# Side-chain substitutions at an antibody interface with RlpA

The target is the bacterial probable endolytic peptidoglycan transglycosylase RlpA: MRLLKFVCFSSVLGLLYACSPKVSQQGKASYYADKFDGRKTASGEIFRNHKLTAAHKTLPFGTKVKVTNLNNGKTVKVRVNDRGPFVAGRIIDLSKKAAKKIDIDKEGVAKVKITYKK

The starting antibody Fv, numbered sequentially along its heavy (H:) and light (L:) chains, is: VH: QVQLQQSGPRLVRPSQTLSLTCAISGDSVDSSFSSWSWIRQSPSRGLEWLGRTLYDPFPSNDYAVSVKSRITVNPDTSRNQFTLQLNSVTPEDTALYYCARLILPRMGQENSSDYWGQGTLVTVSS VL: QSALTQPASVSGSPGQSITISCTGTSSDIGGYNLVSWYQQHPDKAPKVLLYEVSKRPSGVSSRFSGSKSGNTASLTISGLQAEDQADYHCSSRGDDDLYVFGGGTKLTVL

Co-folded model of the target and the binder:
Amino acid sequence: MRLLKFVCFSSVLGLLYACSPKVSQQGKASYYADKFDGRKTASGEIFRNHKLTAAHKTLPFGTKVKVTNLNNGKTVKVRVNDRGPFVAGRIIDLSKKAAKKIDIDKEGVAKVKITYKK
Amino acid sequence: QVQLQQSGPRLVRPSQTLSLTCAISGDSVDSSFSSWSWIRQSPSRGLEWLGRTLYDPFPSNDYAVSVKSRITVNPDTSRNQFTLQLNSVTPEDTALYYCARLILPRMGQENSSDYWGQGTLVTVSS
Amino acid sequence: QSALTQPASVSGSPGQSITISCTGTSSDIGGYNLVSWYQQHPDKAPKVLLYEVSKRPSGVSSRFSGSKSGNTASLTISGLQAEDQADYHCSSRGDDDLYVFGGGTKLTVL
């Protein structure tokens, strides 16, 4: 289930404010196996283990997503460049570099919250 | 070229288990991100997706709510096939059954096509 | 979870354009861009024409196009030909990977 939260810029600047709504989604995350390094993603971009990228079922390619590991509170920002995962309860698959930054590579599959701007 | 060949009985009695097999050539049932599905078709309900098996990267199965209590889809990597088992059938399970590898838009699967078996008409009757 | 709604039949003359609708809910068509369209000739398995709303697999004519607005997806066939006479099915994936089909539409080419 997705939750819509507003991120409002400070009123101290006093100019054209844009309240950029943030959406959150909770579910499970995993990460790509090493054998996928060098394969073309659904966006046409080449997947690299060392880039901070992710797969998401519906988000536009290029969307920046903050991923929070709910077990330890660690976060990483990734860019969506692929589709999926298509496994019930999983909402995002991470590159290995992104998974390592939030310790998901040790867990295999972990509970996460993702947040992004609409 | 991927080909799906179906086999199994065409007549099943009420309360029995319907079992169908789909043999795969040109691909592997445990290929990553390949969705191996069973779909049936009847005049009253049209096309109805029943369930699937998928490796991503571990095997997982998903089933339609309408049949979830009665269905099992099993991959068999040694024979490179997958099976449908539907328990406790009634005449309402009479349909043309297809196996298929359906498109998943992941890891360069853009412009991929689906692949369907030839269909097996199964009649559930006394 | 819910079946997708299609008209039972549509007809058109050679050279015309026709549109087939497929209506679902916010839990499938409305919430996701995972609509597919299938063509099925008599005694044949379905064949995918479009996926992800509007993408064509290799080998599918550009006469077939797709769009979506709200909870309704549309298949448009331009330049109708006799060989387009077939059944047309839509499908979508939704929440929790539910996969649903429409009831099908019989296209008659007059």

All structures and binding outcomes described here come from computation, and none has been measured.

## CDR-L3 and CDR-H2

The first mutant, L:Asp97→Asn, replaces a CDR-L3 residue that forms a salt bridge with target Lys57 and rests against target Phe86. It is predicted to bind better and becomes the parent, the best design so far, on which further mutants are built and judged. The asparagine only grazes target Lys57, Phe86, Val87 and Ala88, so the contacts do not explain the gain.

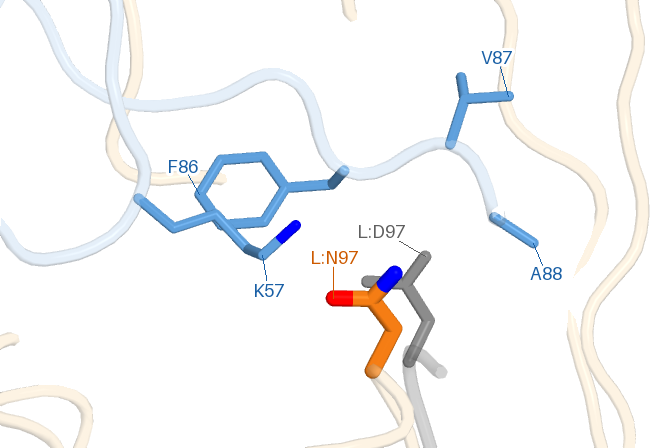
L:Asp97→Asn beside target Lys57, Phe86, Val87 and Ala88, with the old side chain gray, the new one orange and target residues blue. Dashes in these pictures mark polar contacts in a single prediction; some don't hold up in repeat predictions, and the text doesn't count them.

H:Arg52→Lys/H:Leu54→Ile alters CDR-H2, where the arginine hydrogen-bonds to the backbone of target Phe86 and the leucine lies against the same residue. The pair is predicted to bind worse and is set aside. Lysine keeps the hydrogen bond, but isoleucine scarcely reaches target Phe86 and Val87. Elsewhere, L:Asn97 gains contact with target Lys57 and H:Arg106 loses contact with target Pro85. Looser packing along this target loop may be responsible, though neither substitution can be singled out.

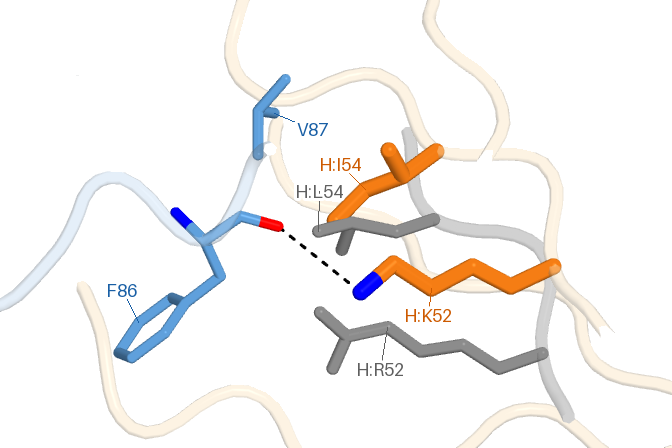
H:Arg52→Lys/H:Leu54→Ile with target Phe86 and Val87.

L:Asn97→Thr exchanges the amide that skims target Lys57 and Phe86 to Ala88 for a branched alcohol. Predicted binding is worse, and the parent stands. Threonine makes no lasting contact with the target, perhaps because its polar group has less reach.

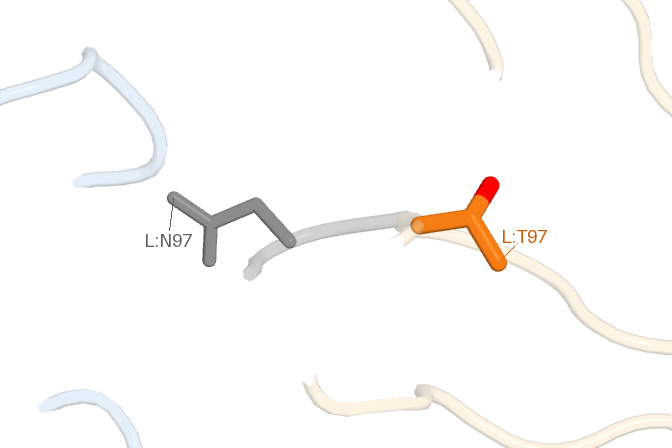
L:Asn97→Thr, with the parent laid onto the new pose and no target residue near enough to draw.

H:Leu54→Arg puts a long, charged side chain in place of the leucine adjoining target Phe86. This mutant is predicted to bind far worse and is dropped. Its complex cannot be modelled reliably, so any explanation is tentative: arginine may be too large here, or unwelcome near the positive charges of H:Arg52 and target Arg90.

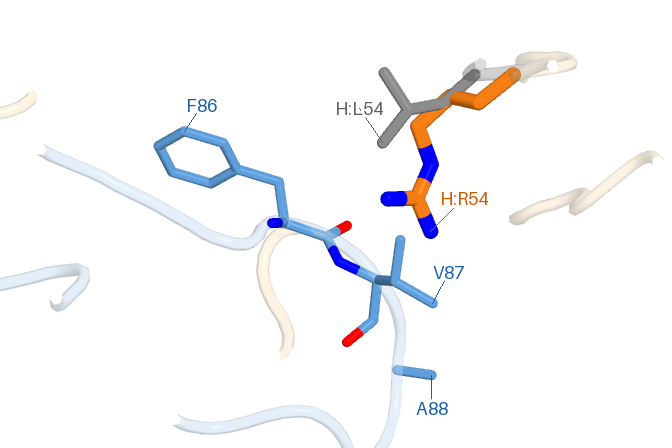
H:Leu54→Arg laid onto the parent's pose, with target Phe86, Val87 and Ala88.

In L:Asn97→Val, the asparagine loosely touching target Lys57 and the Phe86 loop gives way to a small hydrophobic residue. The mutant is predicted to bind about as well as the parent, which is retained. Valine settles against target Val87 and Ala88, and L:Arg93 comes into contact with target Phe86. Valine resembles threonine in shape, so nonpolar packing may compensate for the lost amide where a hydroxyl cannot.

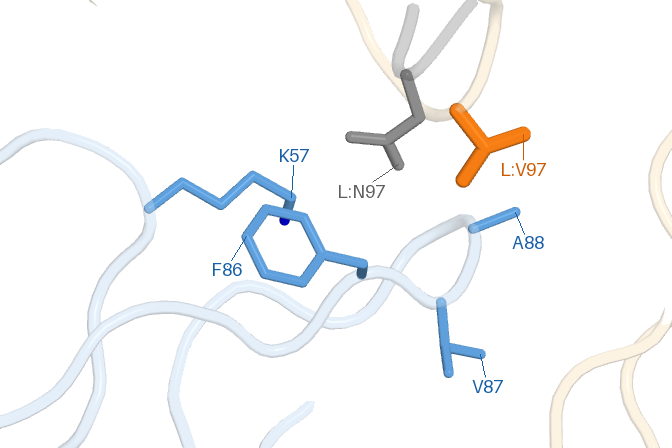
L:Asn97→Val among target Lys57, Phe86, Val87 and Ala88.

## The CDR-H3 loop

H:Leu104→Asn makes a polar residue of another leucine that leans on target Phe86. Predicted binding is essentially unchanged, and the leucine stays. Asparagine only brushes the ring and H:Leu54 loses its packing there, while L:Leu34 and L:Arg93 gain contact with it. The residues surrounding target Phe86 appear able to cover for one another.

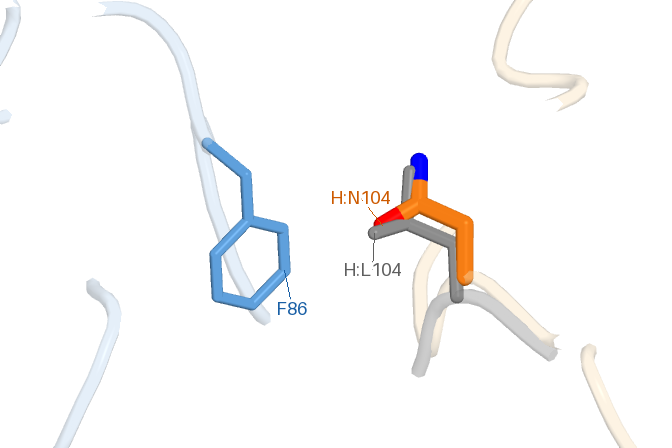
H:Leu104→Asn next to target Phe86.

H:Pro105→Tyr/H:Met107→Leu changes a proline that touches target Phe86 and a methionine lodged among target Tyr32, Phe36, Arg39, Thr41 and Phe47. The methionine's backbone also hydrogen-bonds to target Asp82. The double mutant is predicted to bind far worse and is not kept. No dependable bound structure emerges, and this comparison alone cannot divide the loss between the substitutions.

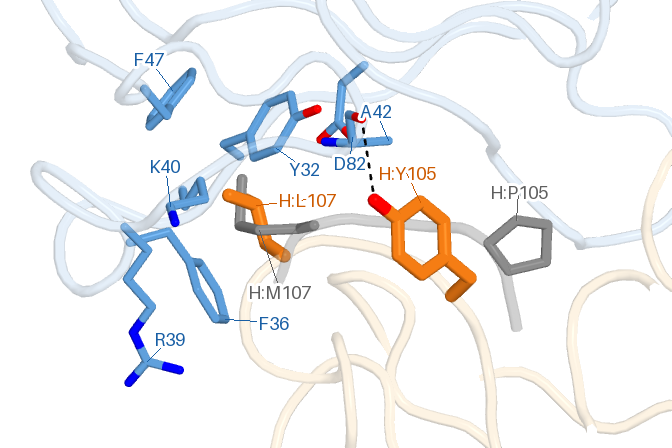
H:Pro105→Tyr/H:Met107→Leu with target residues including Tyr32, Phe36, Arg39, Phe47 and Asp82.

H:Pro105→Asp replaces only the proline beside target Phe86. Binding is again predicted to be far worse, leaving the parent in place, and the mutant's position on the target is uncertain. Proline restricts its own backbone, so both mutants lacking it may lose a loop shape that positions H:Arg106 and H:Met107. Burying a carboxylate could add a further cost.

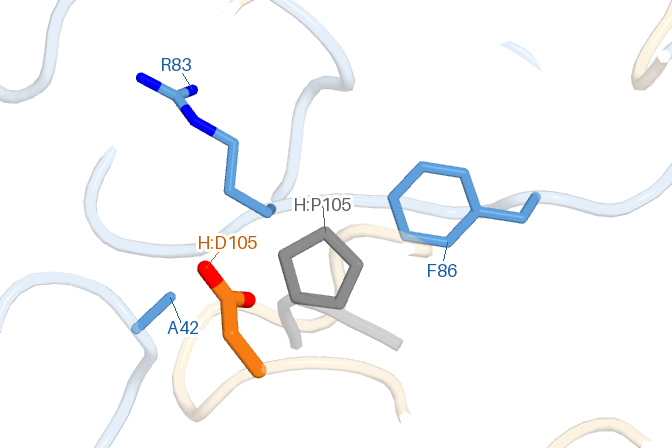
H:Pro105→Asp laid onto the parent's pose, with target Ala42, Arg83 and Phe86.

H:Arg106→His shortens a side chain that runs along target Arg83 to Phe86, hydrogen-bonds to the Arg83 backbone and forms a salt bridge with target Asp93, despite the nearby charge of target Arg90. The prediction is for far worse binding, so arginine remains. The new contacts cannot be assigned with confidence. Histidine, shorter and mostly neutral, probably supplies neither the reach nor the charge this site favors.

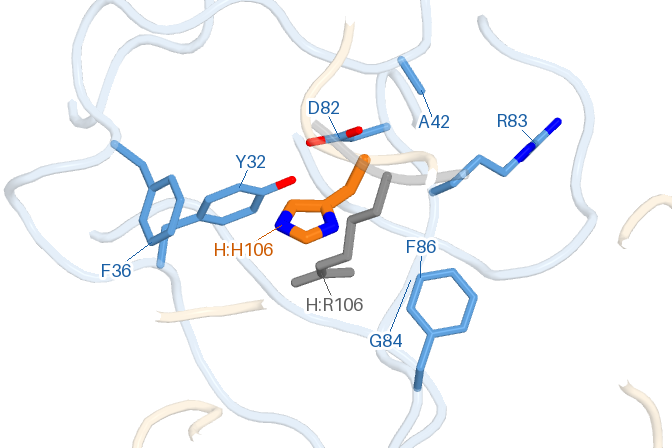
H:Arg106→His with target residues including Tyr32, Asp82, Arg83, Gly84 and Phe86.

H:Met107→Leu now appears alone, in the pocket formed by target Tyr32, Phe36, Arg39, Thr41 and Phe47. It is predicted to bind worse and is discarded. Leucine preserves the backbone bond to target Asp82 and most of the packing, but misses Thr41. H:Leu54 and H:Asp56 also lose their packing with target Phe86 and Val87, respectively. The flexible, unbranched methionine seems to fit better. Because this loss is smaller than the double mutant's, H:Pro105→Tyr probably contributes to that result.

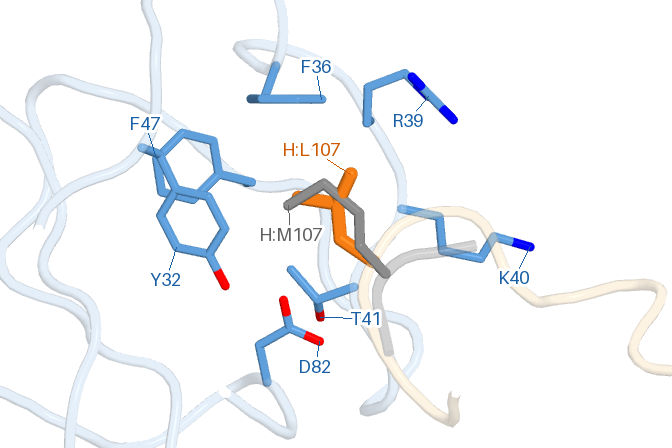
H:Met107→Leu with target residues including Tyr32, Phe36, Arg39, Thr41 and Phe47.

## The light chain near target Thr58 and Phe86

L:Tyr32→Thr removes a CDR-L1 ring that sits against target Thr58. The mutant is predicted to bind better and takes over as the parent. Threonine hardly meets Thr58, but the backbone of L:Asp95 gains a hydrogen bond to target Lys57. The smaller residue may let CDR-L3 settle more favorably, which would make the benefit indirect.

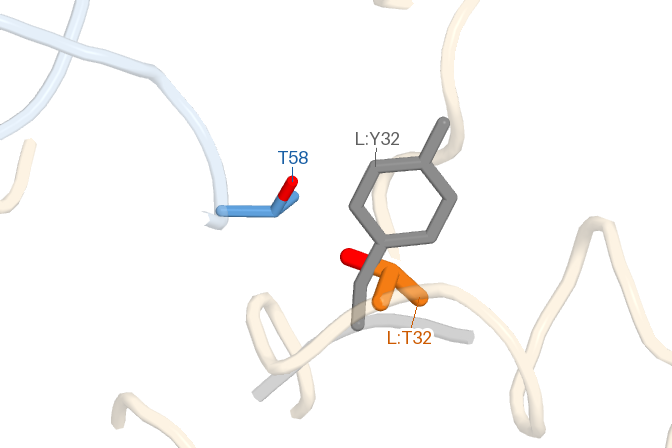
L:Tyr32→Thr beside target Thr58.

L:Arg93→Tyr replaces a CDR-L3 arginine that has only marginal contact with target Phe86. Predicted binding improves, and the substitution is carried forward. Tyrosine lies against Phe86, while H:Leu54 and H:Pro105 cease to pack there. An aromatic partner plausibly suits this ring, and removing a positive charge from a surface facing a basic target may also help.

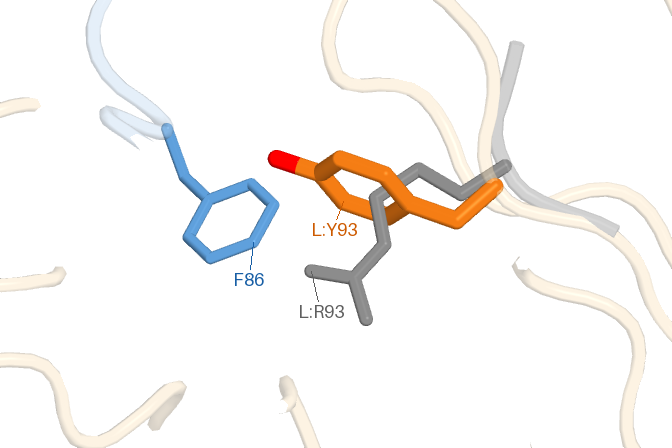
L:Arg93→Tyr beside target Phe86.

## Contacts with the target's charged residues

H:Asp56→Tyr/H:Arg106→Trp exchanges charged residues for aromatic ones. The aspartate touches target Val87 and engages target Arg90 through a salt bridge and a backbone hydrogen bond, though it lies near target Asp93. In this parent, the arginine pairs with both target Asp82 and Asp93. The mutant is predicted to bind far worse and goes no further. It yields no trustworthy bound arrangement. Lost charge pairing and added bulk are likely causes, consistent with H:Arg106→His, but the effect at H:56 is not isolated.

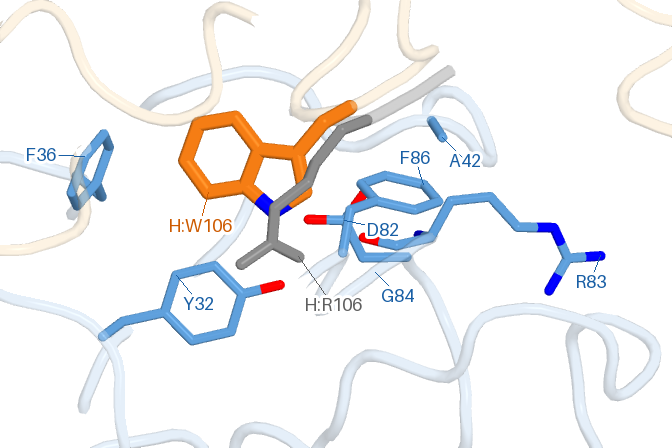
H:Arg106→Trp with target residues including Tyr32, Phe36, Asp82, Arg83 and Phe86.

H:Ser32→Asp/H:Leu54→Gln alters a CDR-H1 serine touching Phe36 in a target helix, along with the leucine that now only skirts target Phe86 and Val87. Together they are predicted to bind better, and both enter the parent. The aspartate keeps the Phe36 contact and adds salt bridges to target Lys35 and Arg39. The glutamine hydrogen-bonds to the backbone of target Phe86, as H:Asp56 now does too, while H:Ser60 loses contact with target Val87. An acid complements the basic patch, and a neutral amide may satisfy the loop backbone without arginine's size or charge. Either substitution, or both, could account for the gain.

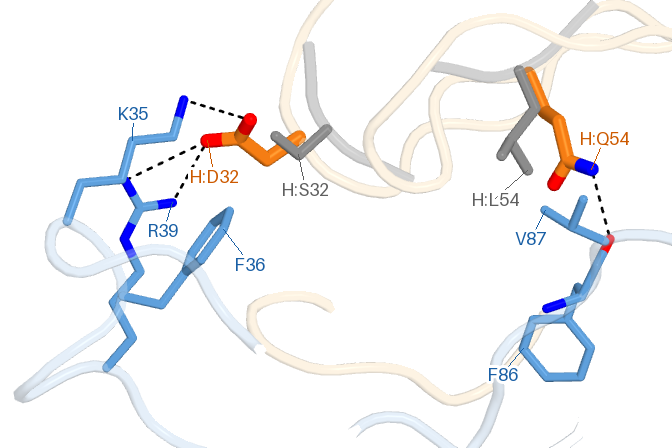
H:Ser32→Asp/H:Leu54→Gln with target Lys35, Phe36, Arg39, Phe86 and Val87.

L:Asn97→Tyr enlarges a residue that, in the current parent, hydrogen-bonds to target Lys57 and contacts target Phe86. The mutant is predicted to bind worse, so asparagine is kept. Tyrosine spreads across target Lys57, Val87 and Ala88 but gives up the hydrogen bond and the Phe86 packing, which its extra surface apparently fails to repay.

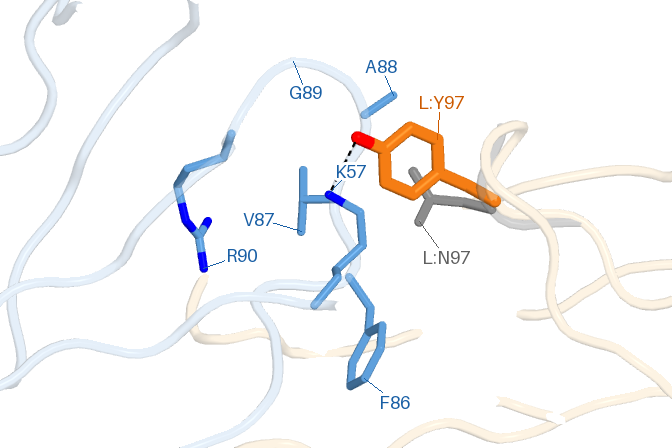
L:Asn97→Tyr with target Lys57 and the stretch from Phe86 to Arg90.

## The interface as a whole

The best design of the series carries H:Ser32→Asp/H:Leu54→Gln/L:Tyr32→Thr/L:Arg93→Tyr/L:Asp97→Asn. It is predicted to bind far better than the starting Fv, and its interface is modelled with confidence.

Its sequence is: VH: QVQLQQSGPRLVRPSQTLSLTCAISGDSVDSDFSSWSWIRQSPSRGLEWLGRTQYDPFPSNDYAVSVKSRITVNPDTSRNQFTLQLNSVTPEDTALYYCARLILPRMGQENSSDYWGQGTLVTVSS VL: QSALTQPASVSGSPGQSITISCTGTSSDIGGTNLVSWYQQHPDKAPKVLLYEVSKRPSGVSSRFSGSKSGNTASLTISGLQAEDQADYHCSSYGDDNLYVFGGGTKLTVL

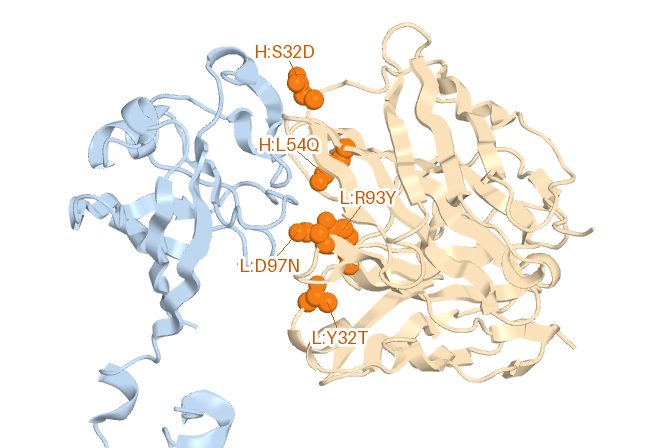
The final complex, with the target pale blue, the binder pale orange and side chains that differ from the start as orange spheres.

The predictions favor a binder anchored by CDR-H3. Proline at H:105 probably shapes the loop, arginine at H:106 reaches target Asp82 and Asp93, and methionine at H:107 fills the largely aromatic pocket of target Tyr32, Phe36 and Phe47. Around target Phe86, they favor an aromatic residue at L:93, with hydrogen-bond donors at H:52 and H:54 facing the target backbone. Acids at H:32 and H:56 complement target Lys35, Arg39 and Arg90, although the separate contributions of these donors and acids remain unresolved.

Elsewhere, threonine is preferred to tyrosine at L:32, and H:104 accepts either leucine or asparagine. Asparagine or valine suits L:97, whereas aspartate, threonine and tyrosine fare worse, so even a modelled salt bridge does not guarantee an advantage. The predictions weigh against leucine at H:107, and most strongly against placing arginine at H:54 or giving up H:Pro105 or H:Arg106.